The target is a protein containing an N-acetyltransferase domain. Its binding site combines strands rich in glutamate and aromatic residues with helices and loops that present arginines.

Target sequence: MSGPQARVRVREMTLADCDRVSLIRVRGWQSAYRGLMPQPYLDAMDPAADAERRRSLFARPPEGRVNLVAEDEGGEVVGWACHGPYRDGEARTADAELYALYVDAARFGAGIGRALAGESVRRCRAAGHARMLLWVLKGNVRARRFYDRAGFRPDGAEEPFEVDGVAVPEVRYARPLQG

The binder is a nanobody, starting from this sequence: EVQLVESGGGLVQPGGSLRLSCAASGRTSSAYRMAWYRQAPGKGRELVAGILSGGAIHYADSVKGRFTISRDNAKNTLYLQMNSLRPEDTAVYYCVARFYNNDYYGGDPRDKTDYWGQGTLVTVSS

A model of the two together, with the target as the first chain:
């Protein structure tokens, strides 16, 4: 049962958001991937270190990458999503990718993820991309259910992600953007 | 500048075995993953097996227990031992080396380059 629709504004991220975005990302990993990744890896994630890396990357953004944040009514950032061109394998395609979507754990069920995903989809459609792809951990049932409700379907692709010497499988989901 | 050359494909009857080899040249010692993909007629490329830089090994569900991936770092060679072959294993098999770029940026943990070999054909038929 989803909660009430969130009263959030989705906007482009600024450099000033990096600390808050990194906190949301680190907490999102620690919450969502418990039991799916090695616990020592999750426990060692550091929001301050992540924020420094994010500030550096924000200064030199790759072409086509868009960072979005969701603000609550008080102006606090409560979610983050990032999308851009799909860059997998040797083939260049007209596809977009949702690289990340994380919501403050205290706000689950309030529609923030849907607002962020919806804005990413809208922007990628307006940019002319044929479809939007994403990778999600195979065992992350909650995220897979969320993406299914957001119009994505698994397309059969599976790739391992390595964490502390453990192979963690990811599956790809796809959503058409045109027609 | 990585070059990958597959060998060992051929015609084999169901239940048979083949061993594929991938001779690598260039700087594959720093590859994030060395892997085998396959592409059956009329289908997309699918990951069969991979060895990641930390030593983790991954197999597709369809080949678990039948295929074994291994590598010989001294010879810079990747292997795929394929046992109990089935007609549905018929495909062109590709050796793939994956690298990550150092210039990672926000939200996307991976910015990668894959090098592909030319492929070797495996046909499993009566």
């Amino acid at each position: 049962m989803s909660g009430p629709q969130a009263r959030v504004r989705v906007r482009e991220m600024t450099l000033a958001d990096c600390d808050r975005v990194s906190l949301i990302r680190v907490r999102g990993w620690q919450s969502a991937y418990r039991g799916l990744m090695p616990q020592p890896y999750l426990d060692a994630m550091d929001p301050a270190a992540d924020a420094e890396r994010r500030r550096s990357l924000f200064a030199r953004p790759p072409e086509g990458r868009v960072n979005l944040v969701a603000e609550d009514e008080g102006g606090e950032v409560v979610g983050w999503a990032c999308h851009g061109p799909y860059r997998d394998g040797e083939a260049r395609t007209a596809d977009a990718e949702l690289y990340a979507l994380y919501v403050d754990a205290a706000r689950f069920g309030a529609g923030i993820g849907r607002a962020l995903a919806g804005e990413s989809v809208r922007r990628c459609r307006a940019a002319g991309h044929a479809r939007m792809l994403l990778w999600v951990l195979k065992g992350n049932v909650r995220a897979r259910r969320f993406y299914d409700r957001a119009g994505f379907r698994p397309d059969g692709a599976e790739e391992p992600f390595e964490v502390d010497g453990v192979a963690v499988p990811e599956v790809r989901y796809a959503r058409p953007l045109q027609g | 500048e990585v070059q990958l050359v597959e060998s060992g494909g051929g015609l084999v009857q169901p239940g048979g075995s083949l061993r594929l080899s991938c001779a690598a040249s260039g700087r594959t010692s720093s590859a994030y993953r060395m892997a085998w993909y396959r592409q059956a007629p009329g289908k997309g490329r699918e990951l069969v097996a991979g060895i990641l830089s930390g030593g983790a090994i991954h197999y597709a569900d369809s080949v678990k227990g039948r295929f074994t991936i291994s590598r010989d770092n001294a010879k810079n060679t990747l292997y795929l031992q394929m046992n109990s072959l089935r007609p549905e294993d018929t495909a062109v098999y590709y050796c793939v080396a994956r690298f990550y770029n150092n210039d990672y940026y926000g939200g996307d943990p991976r910015d990668k380059t894959d090098y592909w070999g030319q492929g070797t054909l495996v046909t499993v038929s009566s």

Residues are numbered sequentially along each chain, without an antibody numbering scheme. All complexes are modeled, so structures and binding outcomes are predictions rather than measurements. Each design changes binder residues in the incumbent, the best design so far.

Is predicted binding gained or reduced with Pro109 to Asp and Lys112 to Tyr? Gained, and this design becomes the incumbent. In CDR3, Tyr112 trades a salt bridge with target Asp88 for packing there and a hydrogen bond to the target's Gly89 backbone. Asp109 makes only glancing contact. The pose also shifts, pairing binder Asp108 with target Arg25, so the credit is hard to assign.

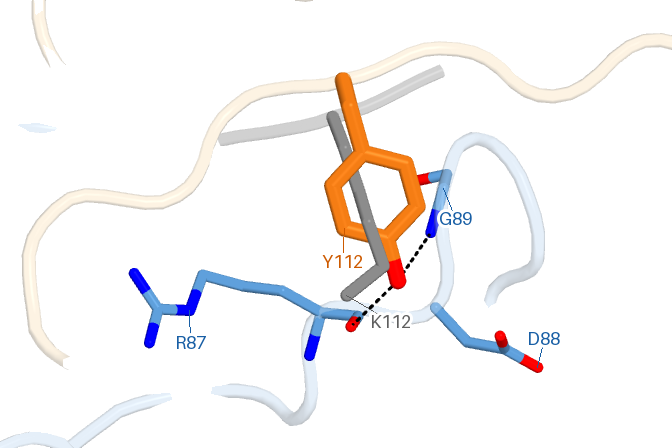
Lys112 to Tyr beside target Arg87, Asp88 and Gly89, with the old side chain gray, the new one orange and target residues blue. The close-ups each come from a single predicted structure, whose polar contacts are dashed; the text goes by what most predictions agree on, which may be fewer bonds.

If you try Gly106 to Asp and Gly107 to Pro, what outcome do you anticipate? A large predicted improvement, and both are carried forward. These CDR3 glycines hardly reach the target, whereas Asp106 forms salt bridges with target Arg25 and Arg54, and Pro107 rests against target Trp29 and Phe161. Matched charges and a stiffer loop may both contribute.

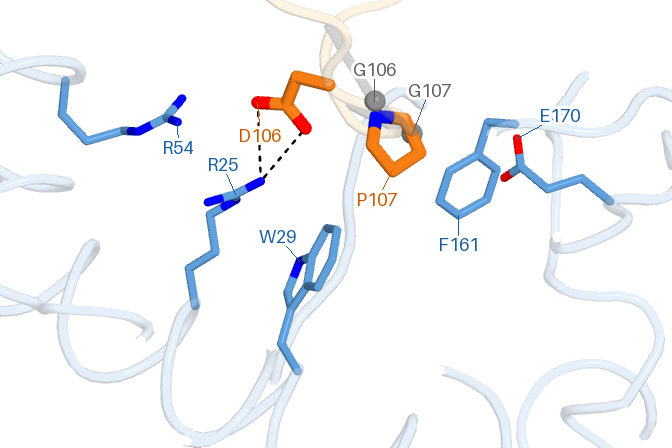
Gly106 to Asp and Gly107 to Pro near target Arg25, Trp29, Arg54 and Phe161.

So if we introduce Leu52 to Gln and Tyr112 to Glu, does predicted binding go down? Yes, it drops sharply. The design has no reliable pose, so its contacts cannot explain why. Plausibly, glutamine suits target Pro160 and Phe161 less than the CDR2 leucine does, while Glu112 brings a like charge toward target Asp88.

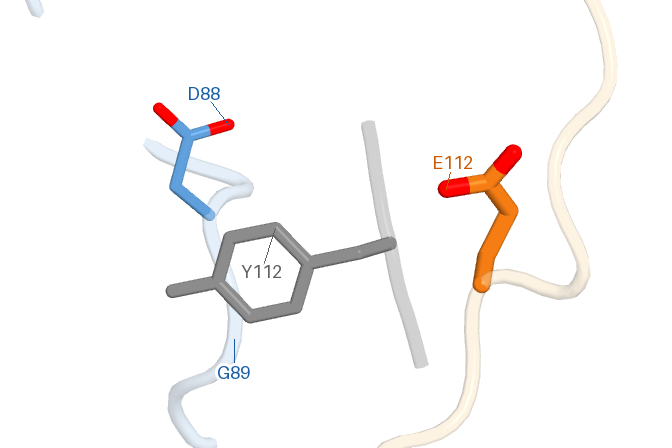
Tyr112 to Glu, laid onto the incumbent's pose, near target Asp88 and Gly89.

Is Ile57 to Thr with Arg110 to Phe neutral for binding? No, it is predicted to be very detrimental. Position 57 in CDR2 remains peripheral. In CDR3, Arg110's salt bridge with target Glu170 and packing against Trp135 give way to phenylalanine contacts with target Arg87 and Tyr99, and the pose moves. The lost charge pair is a likely cause.

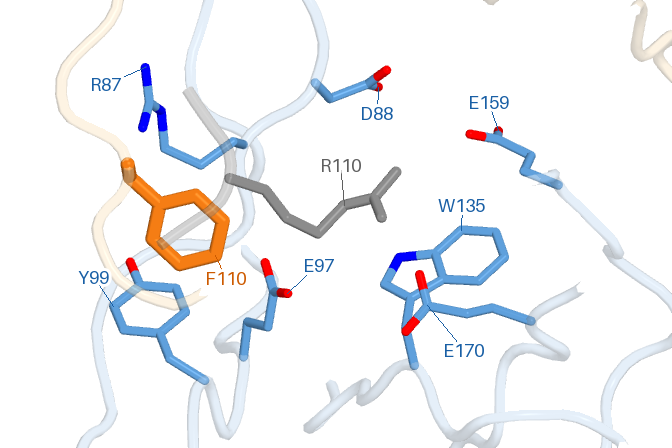
Arg110 to Phe among target Arg87, Tyr99, Trp135 and Glu170.

Is a design with Arg33 to Tyr, Ile57 to Trp and Asp111 to Tyr expected to keep, gain or lose binding? It is likely to lose a great deal. Arg33 in CDR1 ordinarily pairs with target Glu159, while the other two residues only graze the target. Three new rings may be hard to accommodate, but no dependable pose shows this.

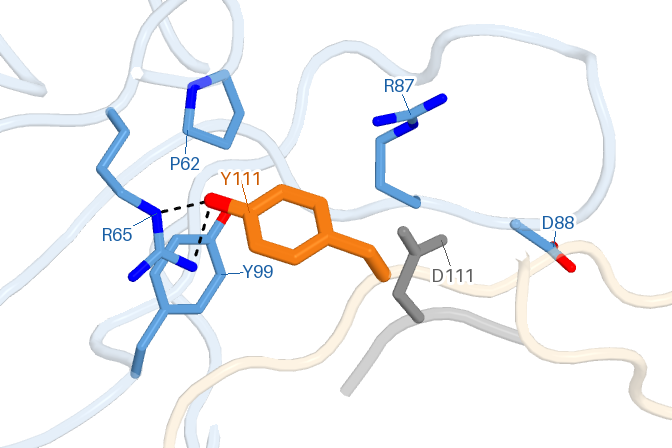
Asp111 to Tyr near target Arg65, Arg87 and Asp88.

Before we order Arg33 to Leu with Asp111 to Tyr, does the pair hurt binding? No, it is essentially neutral in the prediction, and the incumbent stays. Leu33 gives up the salt bridge to target Glu159, while Tyr111 in CDR3 settles against target Arg87 and Glu90. Either that bridge is dispensable or the new packing offsets its loss.

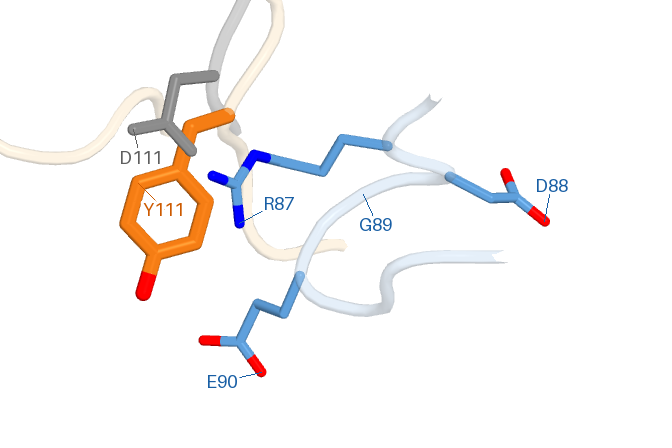
Asp111 to Tyr beside target Arg87 and Glu90.

Is modeled binding gained or reduced with Ala56 to Tyr and Pro107 to Met? Greatly reduced. Tyr56 in CDR2 loses alanine's backbone hydrogen bond to target Glu162. Met107 reaches further than proline, to target Tyr33, Met37 and Leu137, yet that extra contact may not repay the lost bond and a more flexible CDR3.

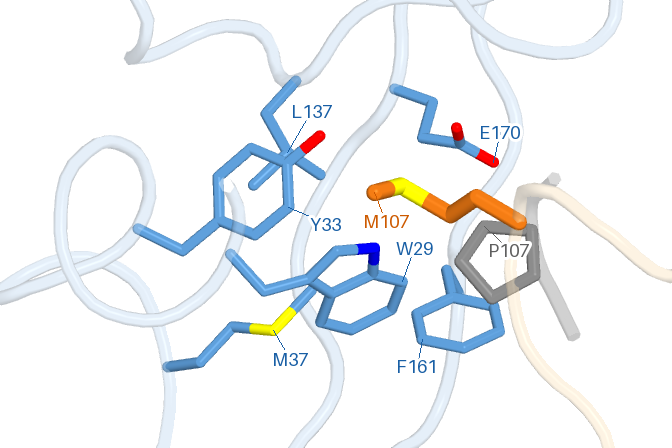
Pro107 to Met among target Trp29, Tyr33, Met37, Leu137 and Phe161.

What would you anticipate from Leu52 to Gln with Tyr104 to Arg? A decline in predicted binding. Gln52 still meets target Glu162 but leaves the nonpolar Pro160 and Phe161. In CDR3, Tyr104's hydrogen bond and packing with target Arg53 disappear, and Arg104 lies against target Tyr41 instead. Either loss could be responsible.

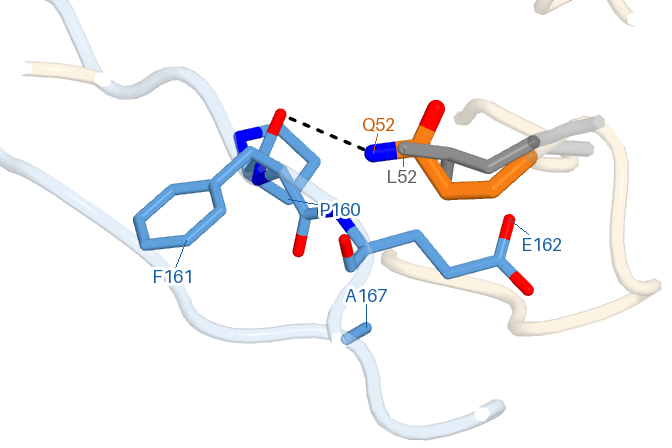
Leu52 to Gln beside target Pro160, Phe161 and Glu162.

If we introduce His58 to Trp and Asp114 to Asn, does predicted binding go down? No, it holds steady, and neither change is kept. Trp58 in CDR2 covers target Glu158 and Pro160 as histidine does, suggesting that either ring serves. Position 114 in CDR3 only brushes the target loop around Gly89, with or without its charge.

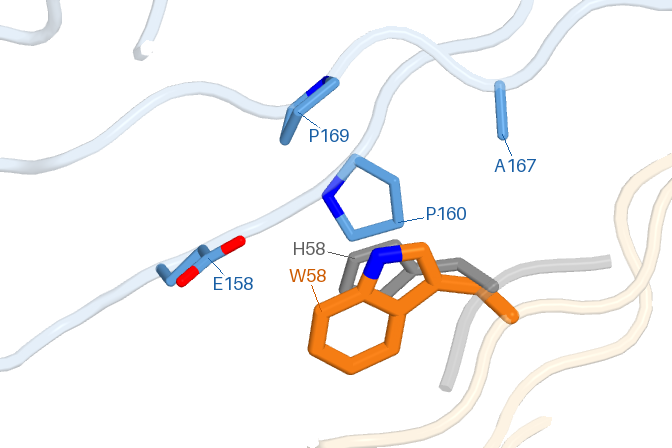
His58 to Trp beside target Glu158 and Pro160.

Are Arg33 to Tyr, His58 to Tyr and Asp106 to Asn neutral together? No, they are predicted to be detrimental. Tyr58 adds a hydrogen bond to target Glu158, but Tyr33 exchanges the bridge to target Glu159 for contact with Pro160. Asn106 retains only a hydrogen bond to target Arg25, and its missing charge probably matters beside the target's arginines.

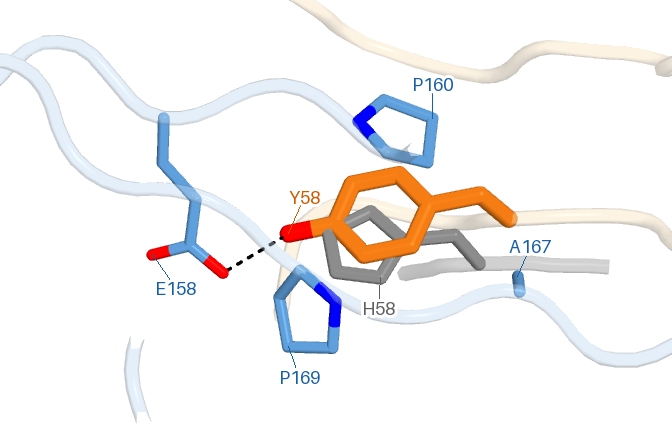
His58 to Tyr near target Glu158, Pro160 and Pro169.

Should we expect Tyr32 to Ser with Gly54 to Lys to keep, gain or lose binding? It is likely to lose binding. Ser32 in CDR1 drops tyrosine's hydrogen bond to the target's Glu162 backbone. Lys54 keeps its own backbone bond to Glu162, but binder Ala56 loses its hold on that residue, suggesting that lysine disturbs the CDR2 turn.

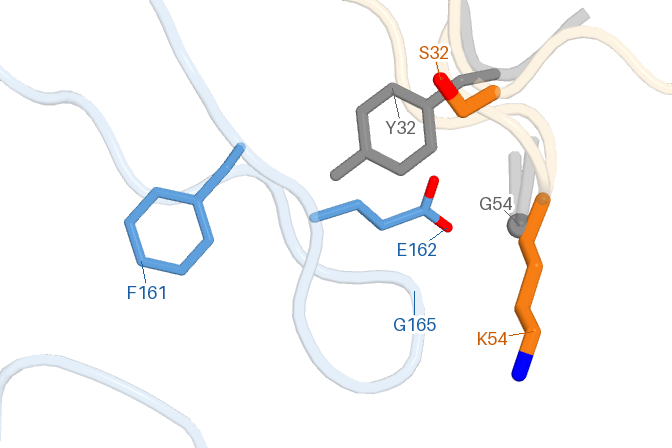
Gly54 to Lys and Tyr32 to Ser around target Phe161, Glu162 and Gly165.

Before Ile57 to Tyr, His58 to Val and Asp108 to Ile go on the order sheet, do they hurt binding? Yes, predicted binding suffers badly. Ile108 in CDR3 touches target Trp29 and Phe161 but cannot reproduce aspartate's salt bridge to target Arg25 or its hydrogen bonds to Trp29 and Tyr102. Val58 leaves target Glu158, and Tyr57 finds no lasting partner. The lost polar network is a plausible cause.

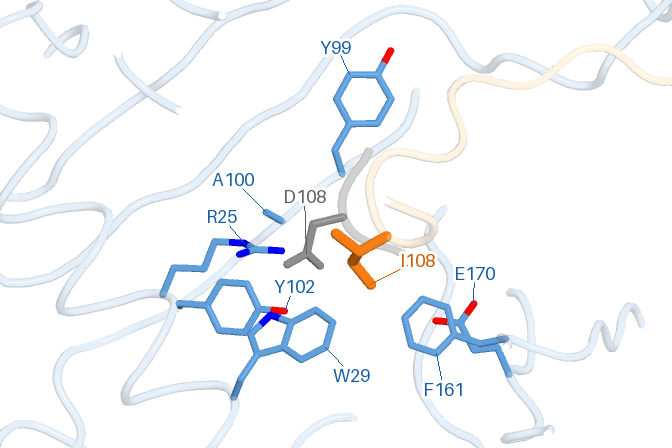
Asp108 to Ile among target Arg25, Trp29, Tyr102 and Phe161.

Is predicted binding gained or reduced with Tyr32 to Arg, Arg33 to Met and Asp109 to Tyr? Neither; it is about unchanged, so the incumbent stands. Arg32 loses the hydrogen bond to target Glu162. Met33 and Tyr109 both swap salt bridges for packing, the former against target Pro160 and the latter against target Pro62, Arg65 and Arg87. Gains and losses may cancel.

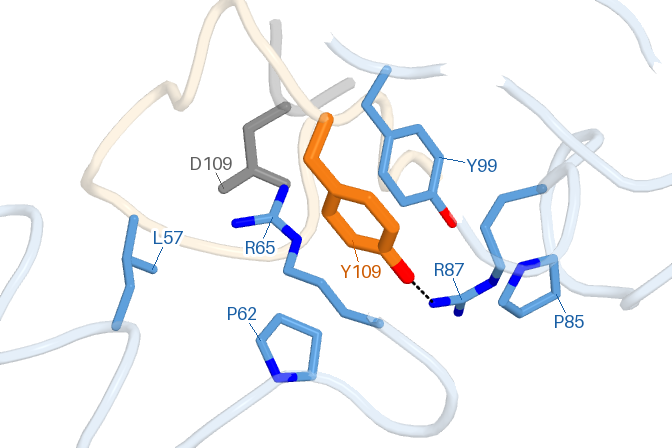
Asp109 to Tyr near target Pro62, Arg65 and Arg87.

If you try His58 to Tyr with Asp109 to Phe, what do you anticipate? Essentially no change in predicted binding, and the pair is set aside. Tyr58 adds its hydrogen bond to target Glu158, while Phe109 replaces the bridge to target Arg65 with packing against Arg65 and Tyr99. Binder Tyr104 loses its hydrogen bond to target Arg53, perhaps offsetting any benefit.

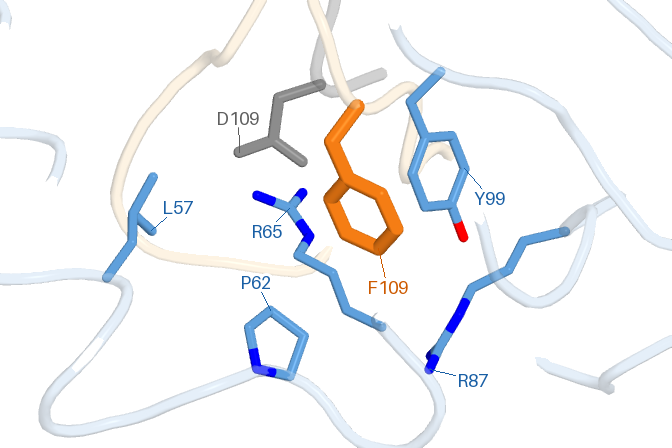
Asp109 to Phe near target Arg65 and Tyr99.

So if we introduce Arg33 to Met, His58 to Tyr and Asp109 to Tyr, does predicted binding go down? No, it goes up, making this the incumbent. Salt bridges to target Glu159 and Arg65 give way to Met33 against target Pro160 and Tyr109 against target Pro62 and Arg65. Tyr58 hydrogen-bonds to target Glu158. Binder Arg98 still pairs with target Glu159, which may make Arg33 expendable, though no single change can take the credit.

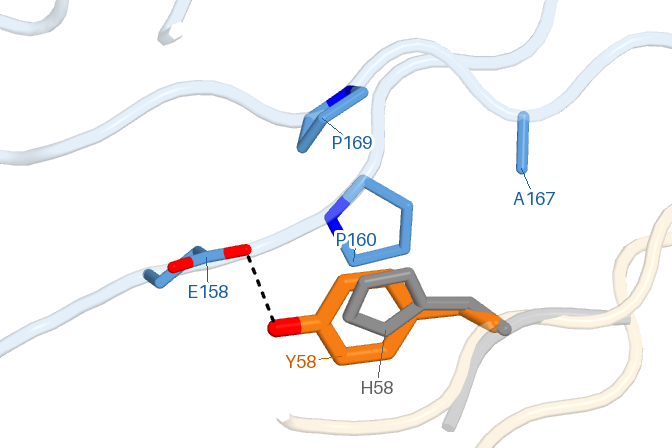
His58 to Tyr beside target Glu158, Pro160 and Ala167.

Is Leu52 to Ile with Asp106 to Leu neutral for binding? No, the prediction is detrimental. Ile52 preserves contact with target Pro160 and Glu162, although binder Gly55 and Ala56 lose their backbone bonds to Glu162. Leu106 forfeits the salt bridge to target Arg25, again suggesting that this position prefers an acid.

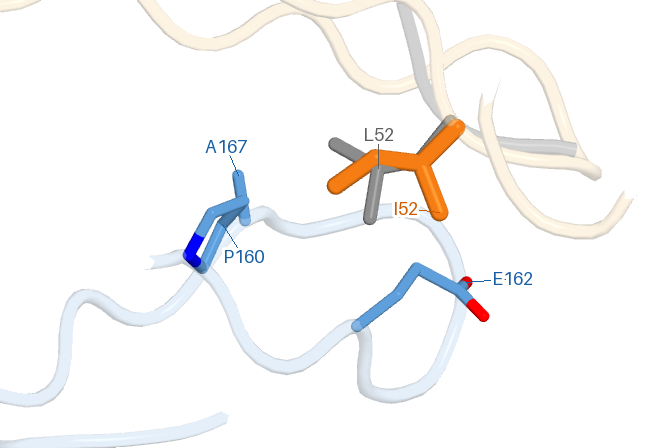
Leu52 to Ile beside target Pro160, Glu162 and Ala167.

Is Tyr32 to Ser with Tyr109 to Phe expected to keep, gain or lose binding? It is likely to keep it, without displacing the incumbent. Phe109 still lies against target Pro62 and Arg65, so the hydroxyl seems optional. Ser32 again loses the bond to target Glu162, and its tolerance here hints that Lys54 drives the earlier decline.

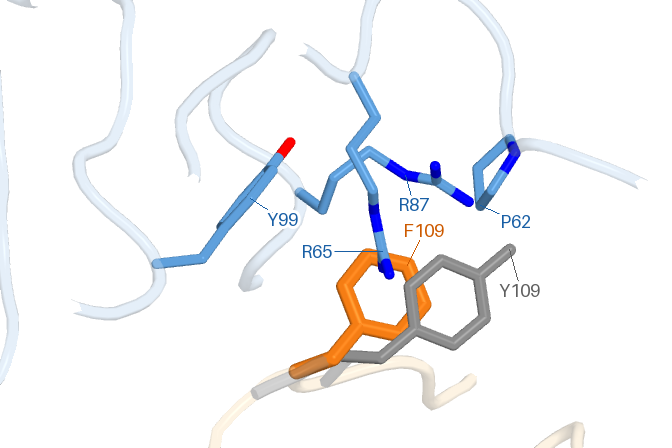
Tyr109 to Phe among target Pro62, Arg65, Arg87 and Tyr99.

The best design overall carries Arg33 to Met, His58 to Tyr, Gly106 to Asp, Gly107 to Pro, Pro109 to Tyr and Lys112 to Tyr. It is predicted to bind far better than the start, with a confidently modeled interface.

Its sequence is: EVQLVESGGGLVQPGGSLRLSCAASGRTSSAYMMAWYRQAPGKGRELVAGILSGGAIYYADSVKGRFTISRDNAKNTLYLQMNSLRPEDTAVYYCVARFYNNDYYDPDYRDYTDYWGQGTLVTVSS

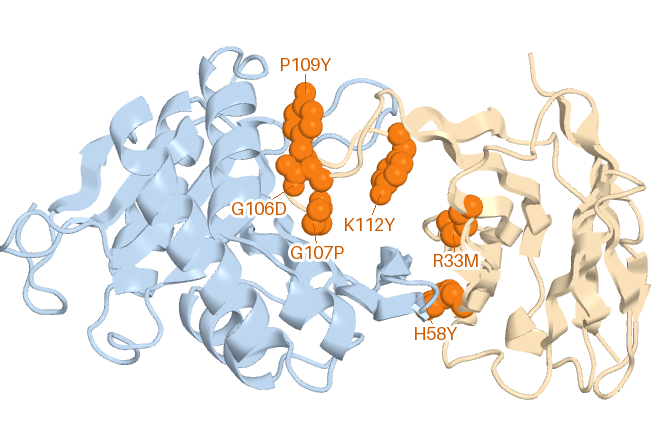
The whole final complex, with the target pale blue, the binder pale orange and side chains that differ from the start as orange spheres.

For this target, the predictions favor a CDR3 with well-placed charges: Asp106 and Asp108 facing target Arg25, and Arg110 facing target Glu170. Between them, they favor Pro107 against target Trp29 and an aromatic ring at 109 against target Pro62 and Arg65.

Along the target strand from Glu158 to Glu162, they favor binder Met33, Leu52 and Tyr58 around target Pro160, and small residues at binder positions 53 to 56, whose backbone holds target Glu162. Binder Tyr37, Leu47, Asp61 and Arg98 also support the modeled interface, though none is varied.

Since the changes come in groups, these preferences are inferences. The predictions argue against removing the charges at 106, 108 or 110, replacing Leu52, or crowding the CDR2 turn, even when a larger side chain offers more contact.